# Reading a Nanobody Against an Aspartic Protease, One Replacement at a Time

At the heart of this site is an aspartate in a short D-T-G-A motif, the catalytic signature of its family. The target is a Clan AA aspartic protease, and the sequence here may be only one domain of it. The binder is a nanobody, whose three loops, CDR1 to CDR3, do most of the touching.

Target sequence: MGHTIVDIEISDMNGKHSEKVKALVDTGATLTTLPKQLADKLGIEPIRTEYVRTGAGIVKLDRGRAYIKLCGKEDAFSVWISDFIDKVLLGVVVLQSLGFEVDPTTEKLKPVPLLLY

Starting nanobody: QVQLQESGGGLVAAGGSLRLSCAASGNISSFILMGWYRQAPGKERELVASISRDGITDYADSVKGRFTISRDNAKNTVYLAMASLKPEDTAVYYCAALKRLNFGGGLGSVDAYQYWGQGTQVTVSS

Structure prediction before any mutation:
Amino acid sequence: MGHTIVDIEISDMNGKHSEKVKALVDTGATLTTLPKQLADKLGIEPIRTEYVRTGAGIVKLDRGRAYIKLCGKEDAFSVWISDFIDKVLLGVVVLQSLGFEVDPTTEKLKPVPLLLY
Amino acid sequence: QVQLQESGGGLVAAGGSLRLSCAASGNISSFILMGWYRQAPGKERELVASISRDGITDYADSVKGRFTISRDNAKNTVYLAMASLKPEDTAVYYCAALKRLNFGGGLGSVDAYQYWGQGTQVTVSS
């Protein structure tokens, strides 16, 4: 359950702070979620607070933006910021936007063509 | 080490009411979510109601308008007030709590709850 761990680099939108971290891939989550402590270290500030329905109930999360680099590809993403997780949970939007999926046989990321809808 | 103990179950006629209680051994204000699950014979356990640390509630469609979850931080207790009970509500009801999301329990996971009570039987007679 949730065994795909990847190396990513997370930066604030001004490029002043950057961290290389291990992230757990969470294909059940739309946005990547950052621990509050990491967001604070990087100077990633909340833009707004929102309520997010999860399988366990509705939780209150902050919304921010960050640059995320994965396997040599990078872009800016909306992220959730949470005080109840202790590791980065890498969400589906990052995977799909950068052209990756989890290979279920190896539990590693594999490149895939981006889907045109 | 968190212990949860349900009480208040029993036999009730259809249309009746019950109030379940879940007493916690720890400070419930530190839990991100507390919830009530139920499991009928031969069925999978389902989330009935949840309440966040911020007081935000969520309900399964099958119980909306009939059940109310609430919490009393001073008594370290979460309640499920059940009204207009139907035979379909017959199940073992479990209290559950989530303190922190860790390994494998991402925001999309229904298996995120870490602490569970032993359950209390609710039987609604037709």

Residues are numbered sequentially along each chain, so nanobody numbers may differ from standard antibody schemes. The motif's aspartate is the target's D26. Around it lie a greasy patch (I58, V59, L61, F84), the exposed backbone of G55 and A56, and charged R53, K60, D83 and D86.

Structures and outcomes alike are computed: a prediction model judges each interface, and no assay has measured any of them. Each step changes the best design so far, called the parent.

## Step 1: S52A + D58T

In CDR2, S52 becomes alanine and the acidic D58 becomes neutral threonine. Does the pair help?

Result: Computed binding goes down, so the parent stays. D58 forms a salt bridge with the target's R53 and packs on I58; T58 only grazes I58. Residue 52 has slight contact with I58 either way. Losing a charge that pairs with R53 probably hurts, though the two replacements are not separated. The pose also shifts, and L107 loses its backbone hydrogen bond to D26.

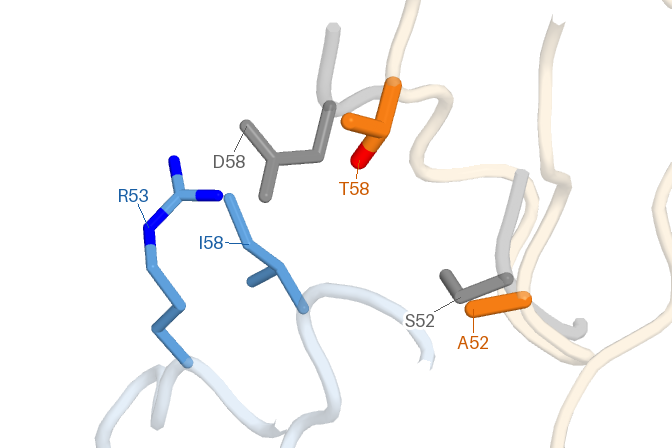
Close-up of S52A and D58T with the target's R53 and I58; the old side chains are gray, the new ones orange and the target's residues blue. Dashes in these pictures mark polar contacts in a single prediction; the description keeps to bonds found in a majority of the models.

## Step 2: I32Y + R100Y

Two tyrosines go in, one for I32 in CDR1 and one for R100 in CDR3. What does the added aromatic surface do?

Result: The pair is predicted to be damaging, and the parent is kept. Y32 does well locally, packing on the target's V59 and F84 and bonding to the backbone of K60, where I32 packs on F84 alone. Y100 still packs on F84 but gives up R100's hydrogen bonds to the backbone of D83 and I85. That lost polar anchoring may outweigh the gain, but the pose moves too, and L107 again loses its bond to D26.

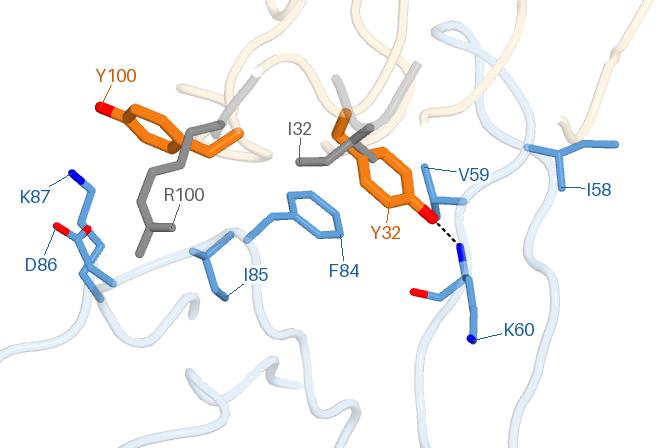
Close-up of I32Y and R100Y with the target's I58, V59, K60, F84, I85, D86 and K87.

## Step 3: L33I

L33 in CDR1 becomes isoleucine, equally greasy and equal in size but branched differently. Is the swap neutral?

Result: No, there is a predicted loss, and the parent is unchanged. Both side chains pack on the target's A56, G57 and V59, so the contacts do not explain the drop. The different branching may fit less well.

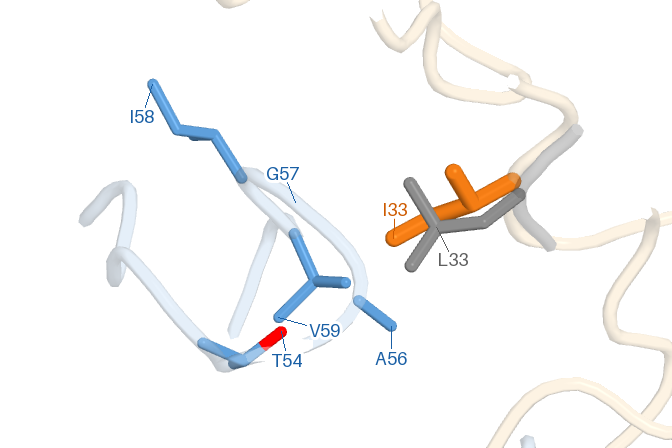
Close-up of L33I with the target's T54, A56, G57, I58 and V59.

## Step 4: R53S

In CDR2, the long, charged R53 becomes a small, neutral serine. Which way does binding move?

Result: Computed binding goes up, and this design becomes the new parent. The binder's R53 has a salt bridge with the target's D83; S53 packs on F84 instead. As the pose shifts, I32 reaches V59, R100 pairs with D86 and L101 packs on L61, while L107 loses its contacts with D26, T33 and T54. One reading is that a small residue here lets the neighboring loops settle better.

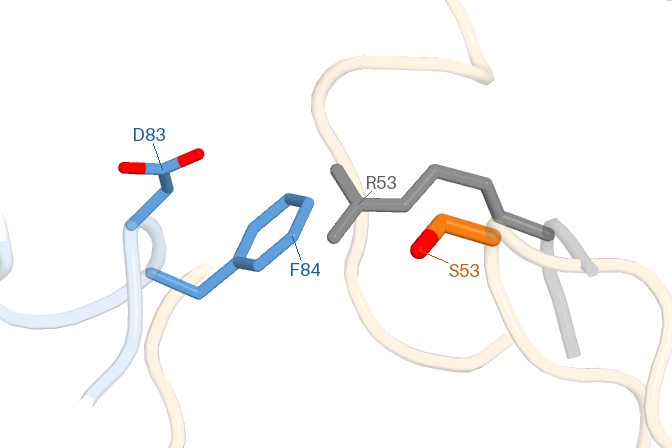
Close-up of R53S with the target's D83 and F84.

## Step 5: L33N + R100K

L33 turns polar as asparagine, and R100 keeps its positive charge as lysine. Can the interface absorb both?

Result: The predicted loss is large, and the parent remains. In the parent, L33 packs on A56, G57 and V59, while R100 packs on and pairs with D86. With the replacements, the model no longer places the binder confidently, so no new contacts can be read. A polar group on a greasy patch is a likely problem, but lysine's share is unknown.

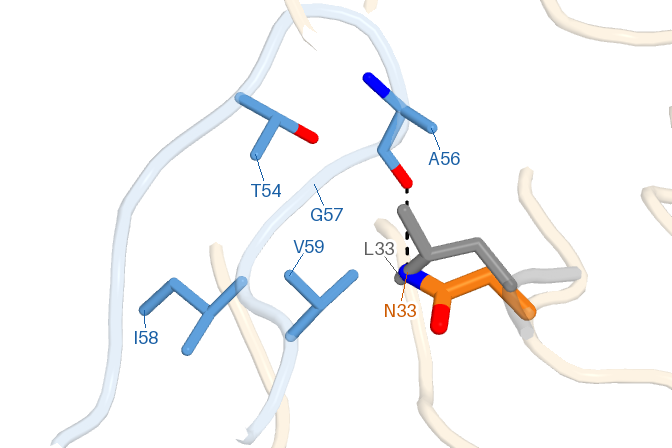
Close-up of L33N with the target's T54, A56, G57, I58 and V59.

## Step 6: D58F + L101Y

Two rings arrive: phenylalanine for D58 in CDR2 and tyrosine for L101 in CDR3. Do they improve the fit?

Result: Computed binding drops sharply, and the parent stands. F58 packs on the target's R53 and I58 but cannot form D58's salt bridge. Y101 keeps the backbone pairing with F84 and the packing on F84 and I85, yet loses L61. The pose shifts, and F103 lets go of D26 while L107 takes up a backbone bond there. The lost charge pairing is a plausible contributor, not a proven one.

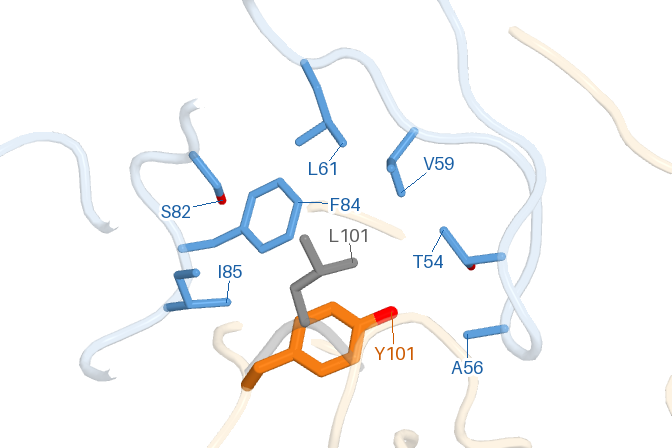
Close-up of L101Y with the target's T54, A56, V59, L61, S82, F84 and I85.

## Step 7: L33F

L33 now becomes phenylalanine, larger and aromatic. Does size matter here?

Result: The replacement is tolerated, with binding predicted to be about the same, so the parent is not replaced. F33 keeps A56, G57 and V59 and adds I58, and S52 gains packing on V59. F103, however, loses L61, which may offset the gain.

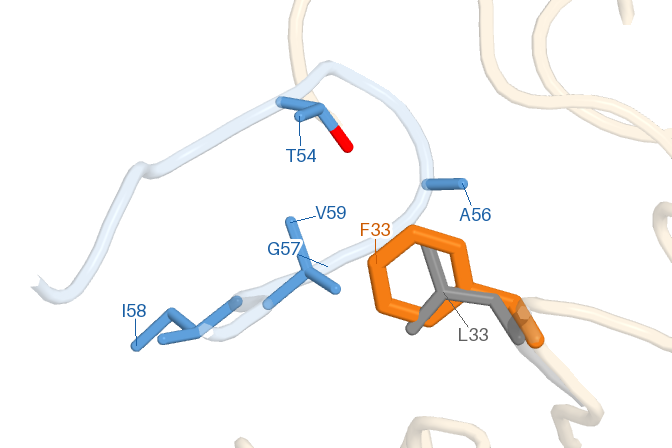
Close-up of L33F with the target's T54, A56, G57, I58 and V59.

## Step 8: F31R + K99V

F31 in CDR1 becomes a charged arginine, and K99 in CDR3 becomes a greasy valine. How much can such peripheral positions matter?

Result: A great deal, by prediction: the pair is severely damaging, and the parent holds. Both original residues make only slight contact with F84, and the new design has no reliably modelled pose. The contacts therefore do not explain the size of the loss.

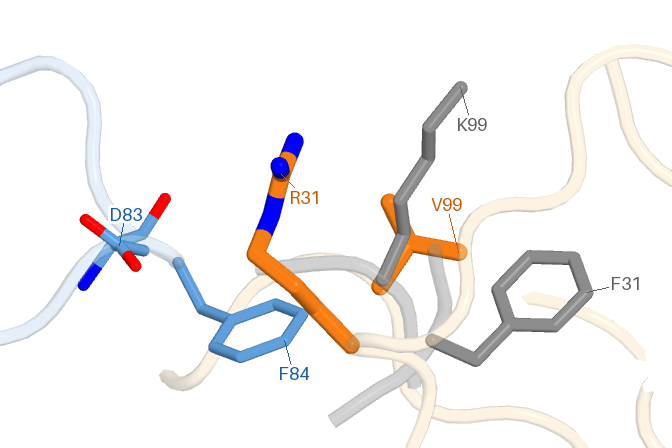
Close-up of F31R and K99V, the variant laid onto the earlier design's pose, with the target's D83 and F84.

## Step 9: D54S + A112G

D54 in CDR2 loses its charge as serine, and A112 in CDR3 loses its side chain as glycine. Is less enough?

Result: Computed binding goes down, and the parent carries on. A112 packs on the target's G55 and A56, but G112 has no steady contact. Residue 54 lies at the edge of K60 before and after. G108 also loses its backbone pairing with G55, and L107 its packing on R53. The missing methyl group at 112 may matter, though D54S could contribute.

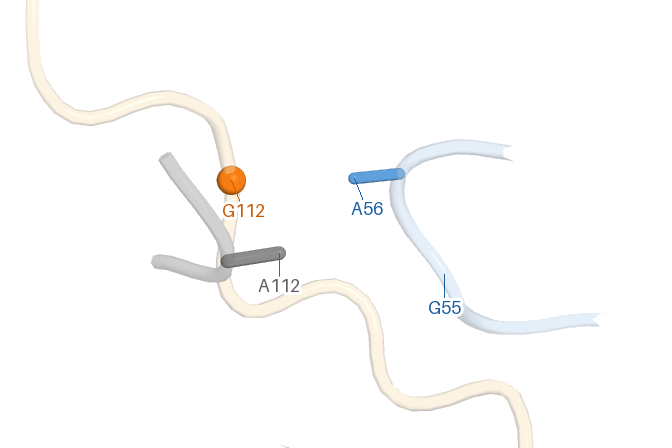
Close-up of A112G with the target's G55 and A56.

## Step 10: L33F + I56V

The phenylalanine at 33 returns, now with I56 in CDR2 trimmed to valine. Does the combination differ from L33F alone?

Result: It does. The pair is predicted to be advantageous and becomes the new parent. F33 again packs on A56, G57, I58 and V59, and V56 touches the same Y51, I58 and K60 as I56. Since L33F alone is roughly neutral, I56V appears to help alongside F33, perhaps because a smaller side chain eases crowding. The contact list itself does not show why.

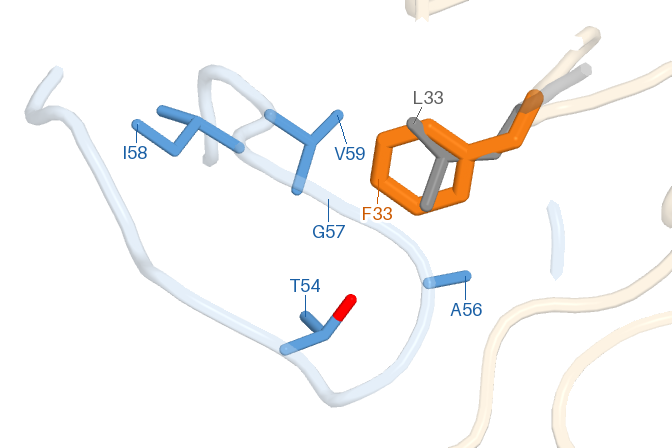
Close-up of L33F with the target's T54, A56, G57, I58 and V59.

## Step 11: D111S + A112N

Deep in CDR3, D111 becomes neutral serine and A112 becomes polar asparagine. What does this stretch prefer?

Result: There is a predicted gain, and the design becomes the new parent. N112 hydrogen-bonds to the backbone of G55 and packs on G55 and A56, where A112 packs on A56 alone. Residue 111 has no steady contact in either form. The new polar bond is the likeliest reason, but D111S is not tested separately.

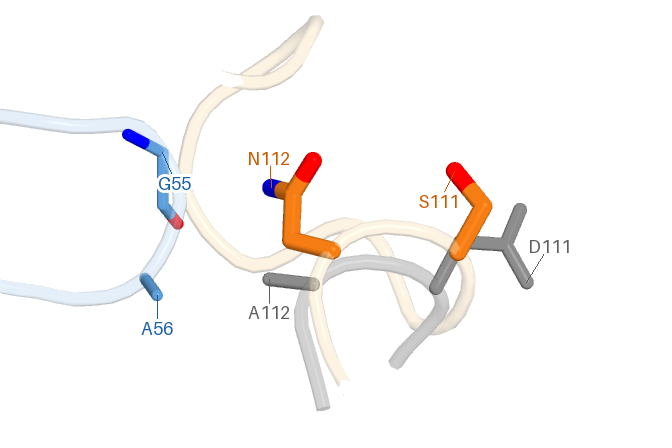
Close-up of D111S and A112N with the target's G55 and A56.

## Step 12: V56I + N112Q

V56 goes back to isoleucine, and N112 grows by one carbon into glutamine. Are these near-equivalents interchangeable?

Result: Not together: the predicted loss is large, and the parent stays. Q112 makes none of N112's contacts with G55 and A56, while I56 keeps Y51 and I58 but loses K60. The pose shifts, costing S52 its packing on V59 and S53 its packing on F84. Glutamine's extra length may spoil the bond that asparagine makes.

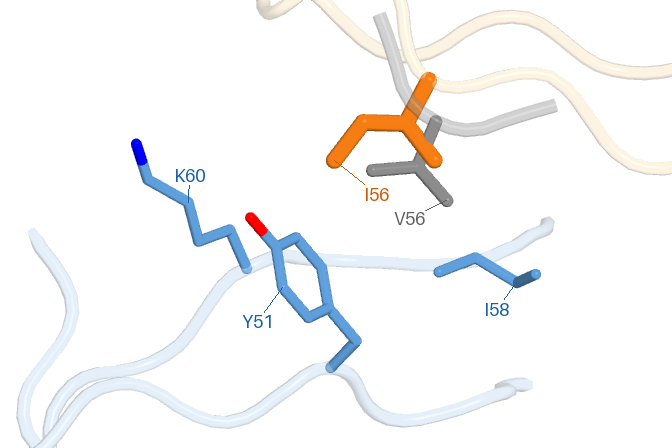
Close-up of V56I with the target's Y51, I58 and K60.

## Step 13: F33I + F103H

Two phenylalanines change, F33 to isoleucine and F103 in CDR3 to the more polar histidine. How does the interface respond?

Result: Binding is predicted to fall steeply, and the parent is retained. F103 packs on D26, G28, A29, T54, L61, W80 and L89, with backbone bonds to D26 and G55; H103 holds no steady contact. I33 keeps only A56 and G57. Histidine's polarity probably suits this greasy pocket poorly, though F33I shares the blame.

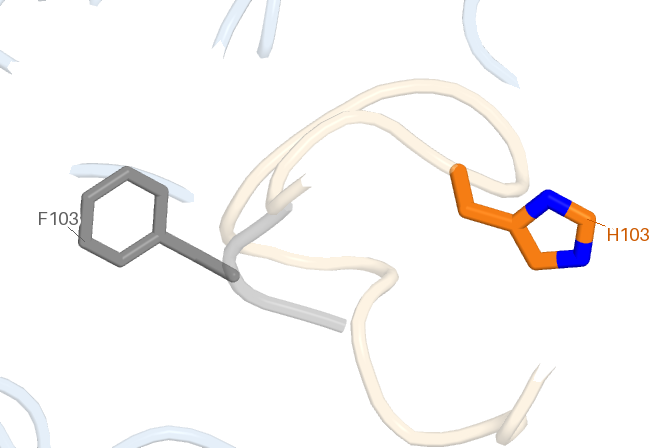
Close-up of F103H, the old binder laid onto the new pose, with no target residue close enough to be drawn.

## Step 14: L98N + L107W

In CDR3, L98 becomes polar asparagine and L107 becomes bulky tryptophan. Is there room for the change?

Result: The pair is strongly damaging by prediction, and the parent persists. Yet N98 still skims A56, as L98 does, and W107 still packs on the target's R53. The losses lie elsewhere: I32, F33 and S52 all part from V59. The local contacts do not explain the result; tryptophan's bulk may disturb the loops.

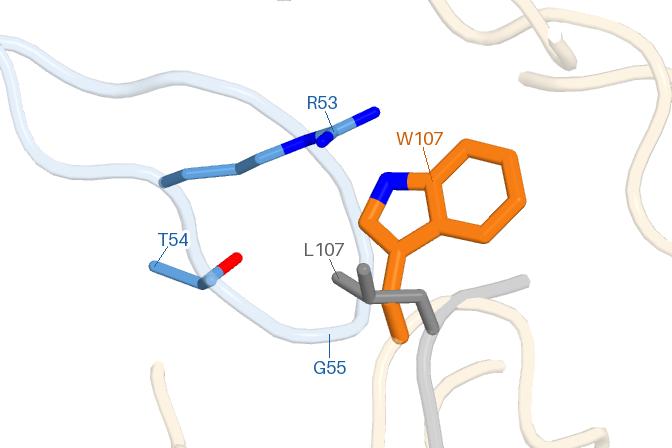
Close-up of L107W with the target's R53, T54 and G55.

## Step 15: F33I + S53R

F33 becomes isoleucine, and arginine returns at 53. Can a restored charge pay its way?

Result: Computed binding goes down by a wide margin, and the parent is kept. R53 regains the salt bridge with D83 and still packs on F84, but I33 loses I58, L101 loses its packing on F84, and F103 loses L61 and its backbone pairing with G55. The salt bridge evidently does not compensate, though the two replacements cannot be told apart.

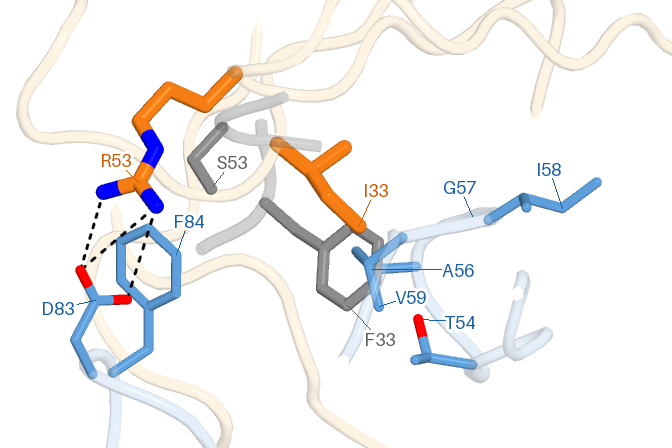
Close-up of F33I and S53R with the target's T54, A56, G57, I58, V59, D83 and F84.

## Step 16: F33N

F33 alone becomes asparagine, small and polar. Can hydrogen bonds stand in for a ring?

Result: Apparently not, as the predicted loss is large and the parent remains. N33 bonds to the backbone of A56 and I58, and Y37 gains a bond to that of G55. But F33's packing disappears, as do contacts from S52 to V59, S53 to F84 and D54 to K60. Polar bonds seem a poor trade for greasy contact here.

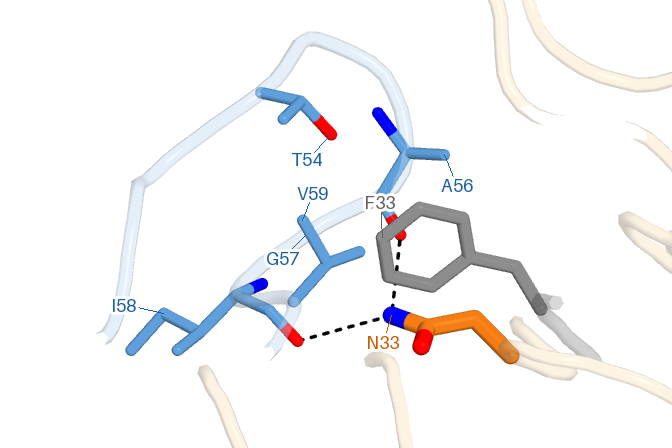
Close-up of F33N with the target's T54, A56, G57, I58 and V59.

## The best design and what this target wants

The best design is the parent from step 11, carrying L33F, R53S, I56V, D111S and A112N. It is predicted to bind far better than the start.

Final nanobody: QVQLQESGGGLVAAGGSLRLSCAASGNISSFIFMGWYRQAPGKERELVASISSDGVTDYADSVKGRFTISRDNAKNTVYLAMASLKPEDTAVYYCAALKRLNFGGGLGSVSNYQYWGQGTQVTVSS

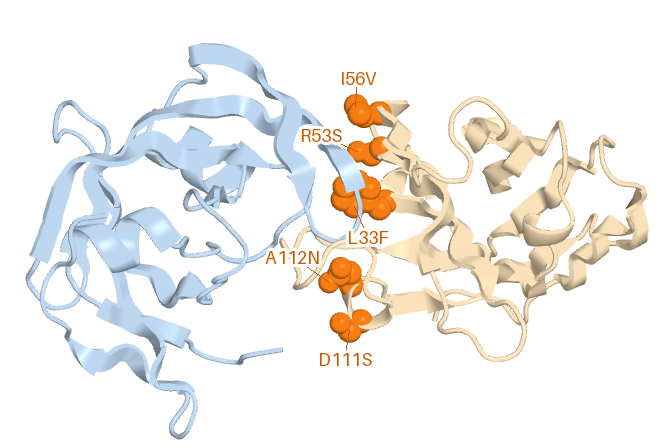
The whole final complex, target pale blue and binder pale orange, with the side chains that differ from the start as orange spheres.

The predictions favor a large greasy residue at binder position 33, against the target's A56, G57, I58 and V59. Leucine and phenylalanine score alike when swapped alone, phenylalanine does better beside V56, and isoleucine and asparagine each lose on their own. At 53, small serine beats arginine despite the salt bridge to D83.

Other lessons are less certain because replacements came together. An acid at 58 looks worth keeping to pair with the target's R53, as does arginine at 100 to reach D86. Leucine at 101 and phenylalanine at 103 suit the greasy surface around L61, F84 and the D26 pocket. At 112, asparagine fits the G55 backbone, while glycine and glutamine both lose contact in losing pairs.

What the predictions disfavor, then, is polarity in the greasy center, trust in a salt bridge for its own sake, and the assumption that residues with little contact, such as F31 and K99, can be changed freely.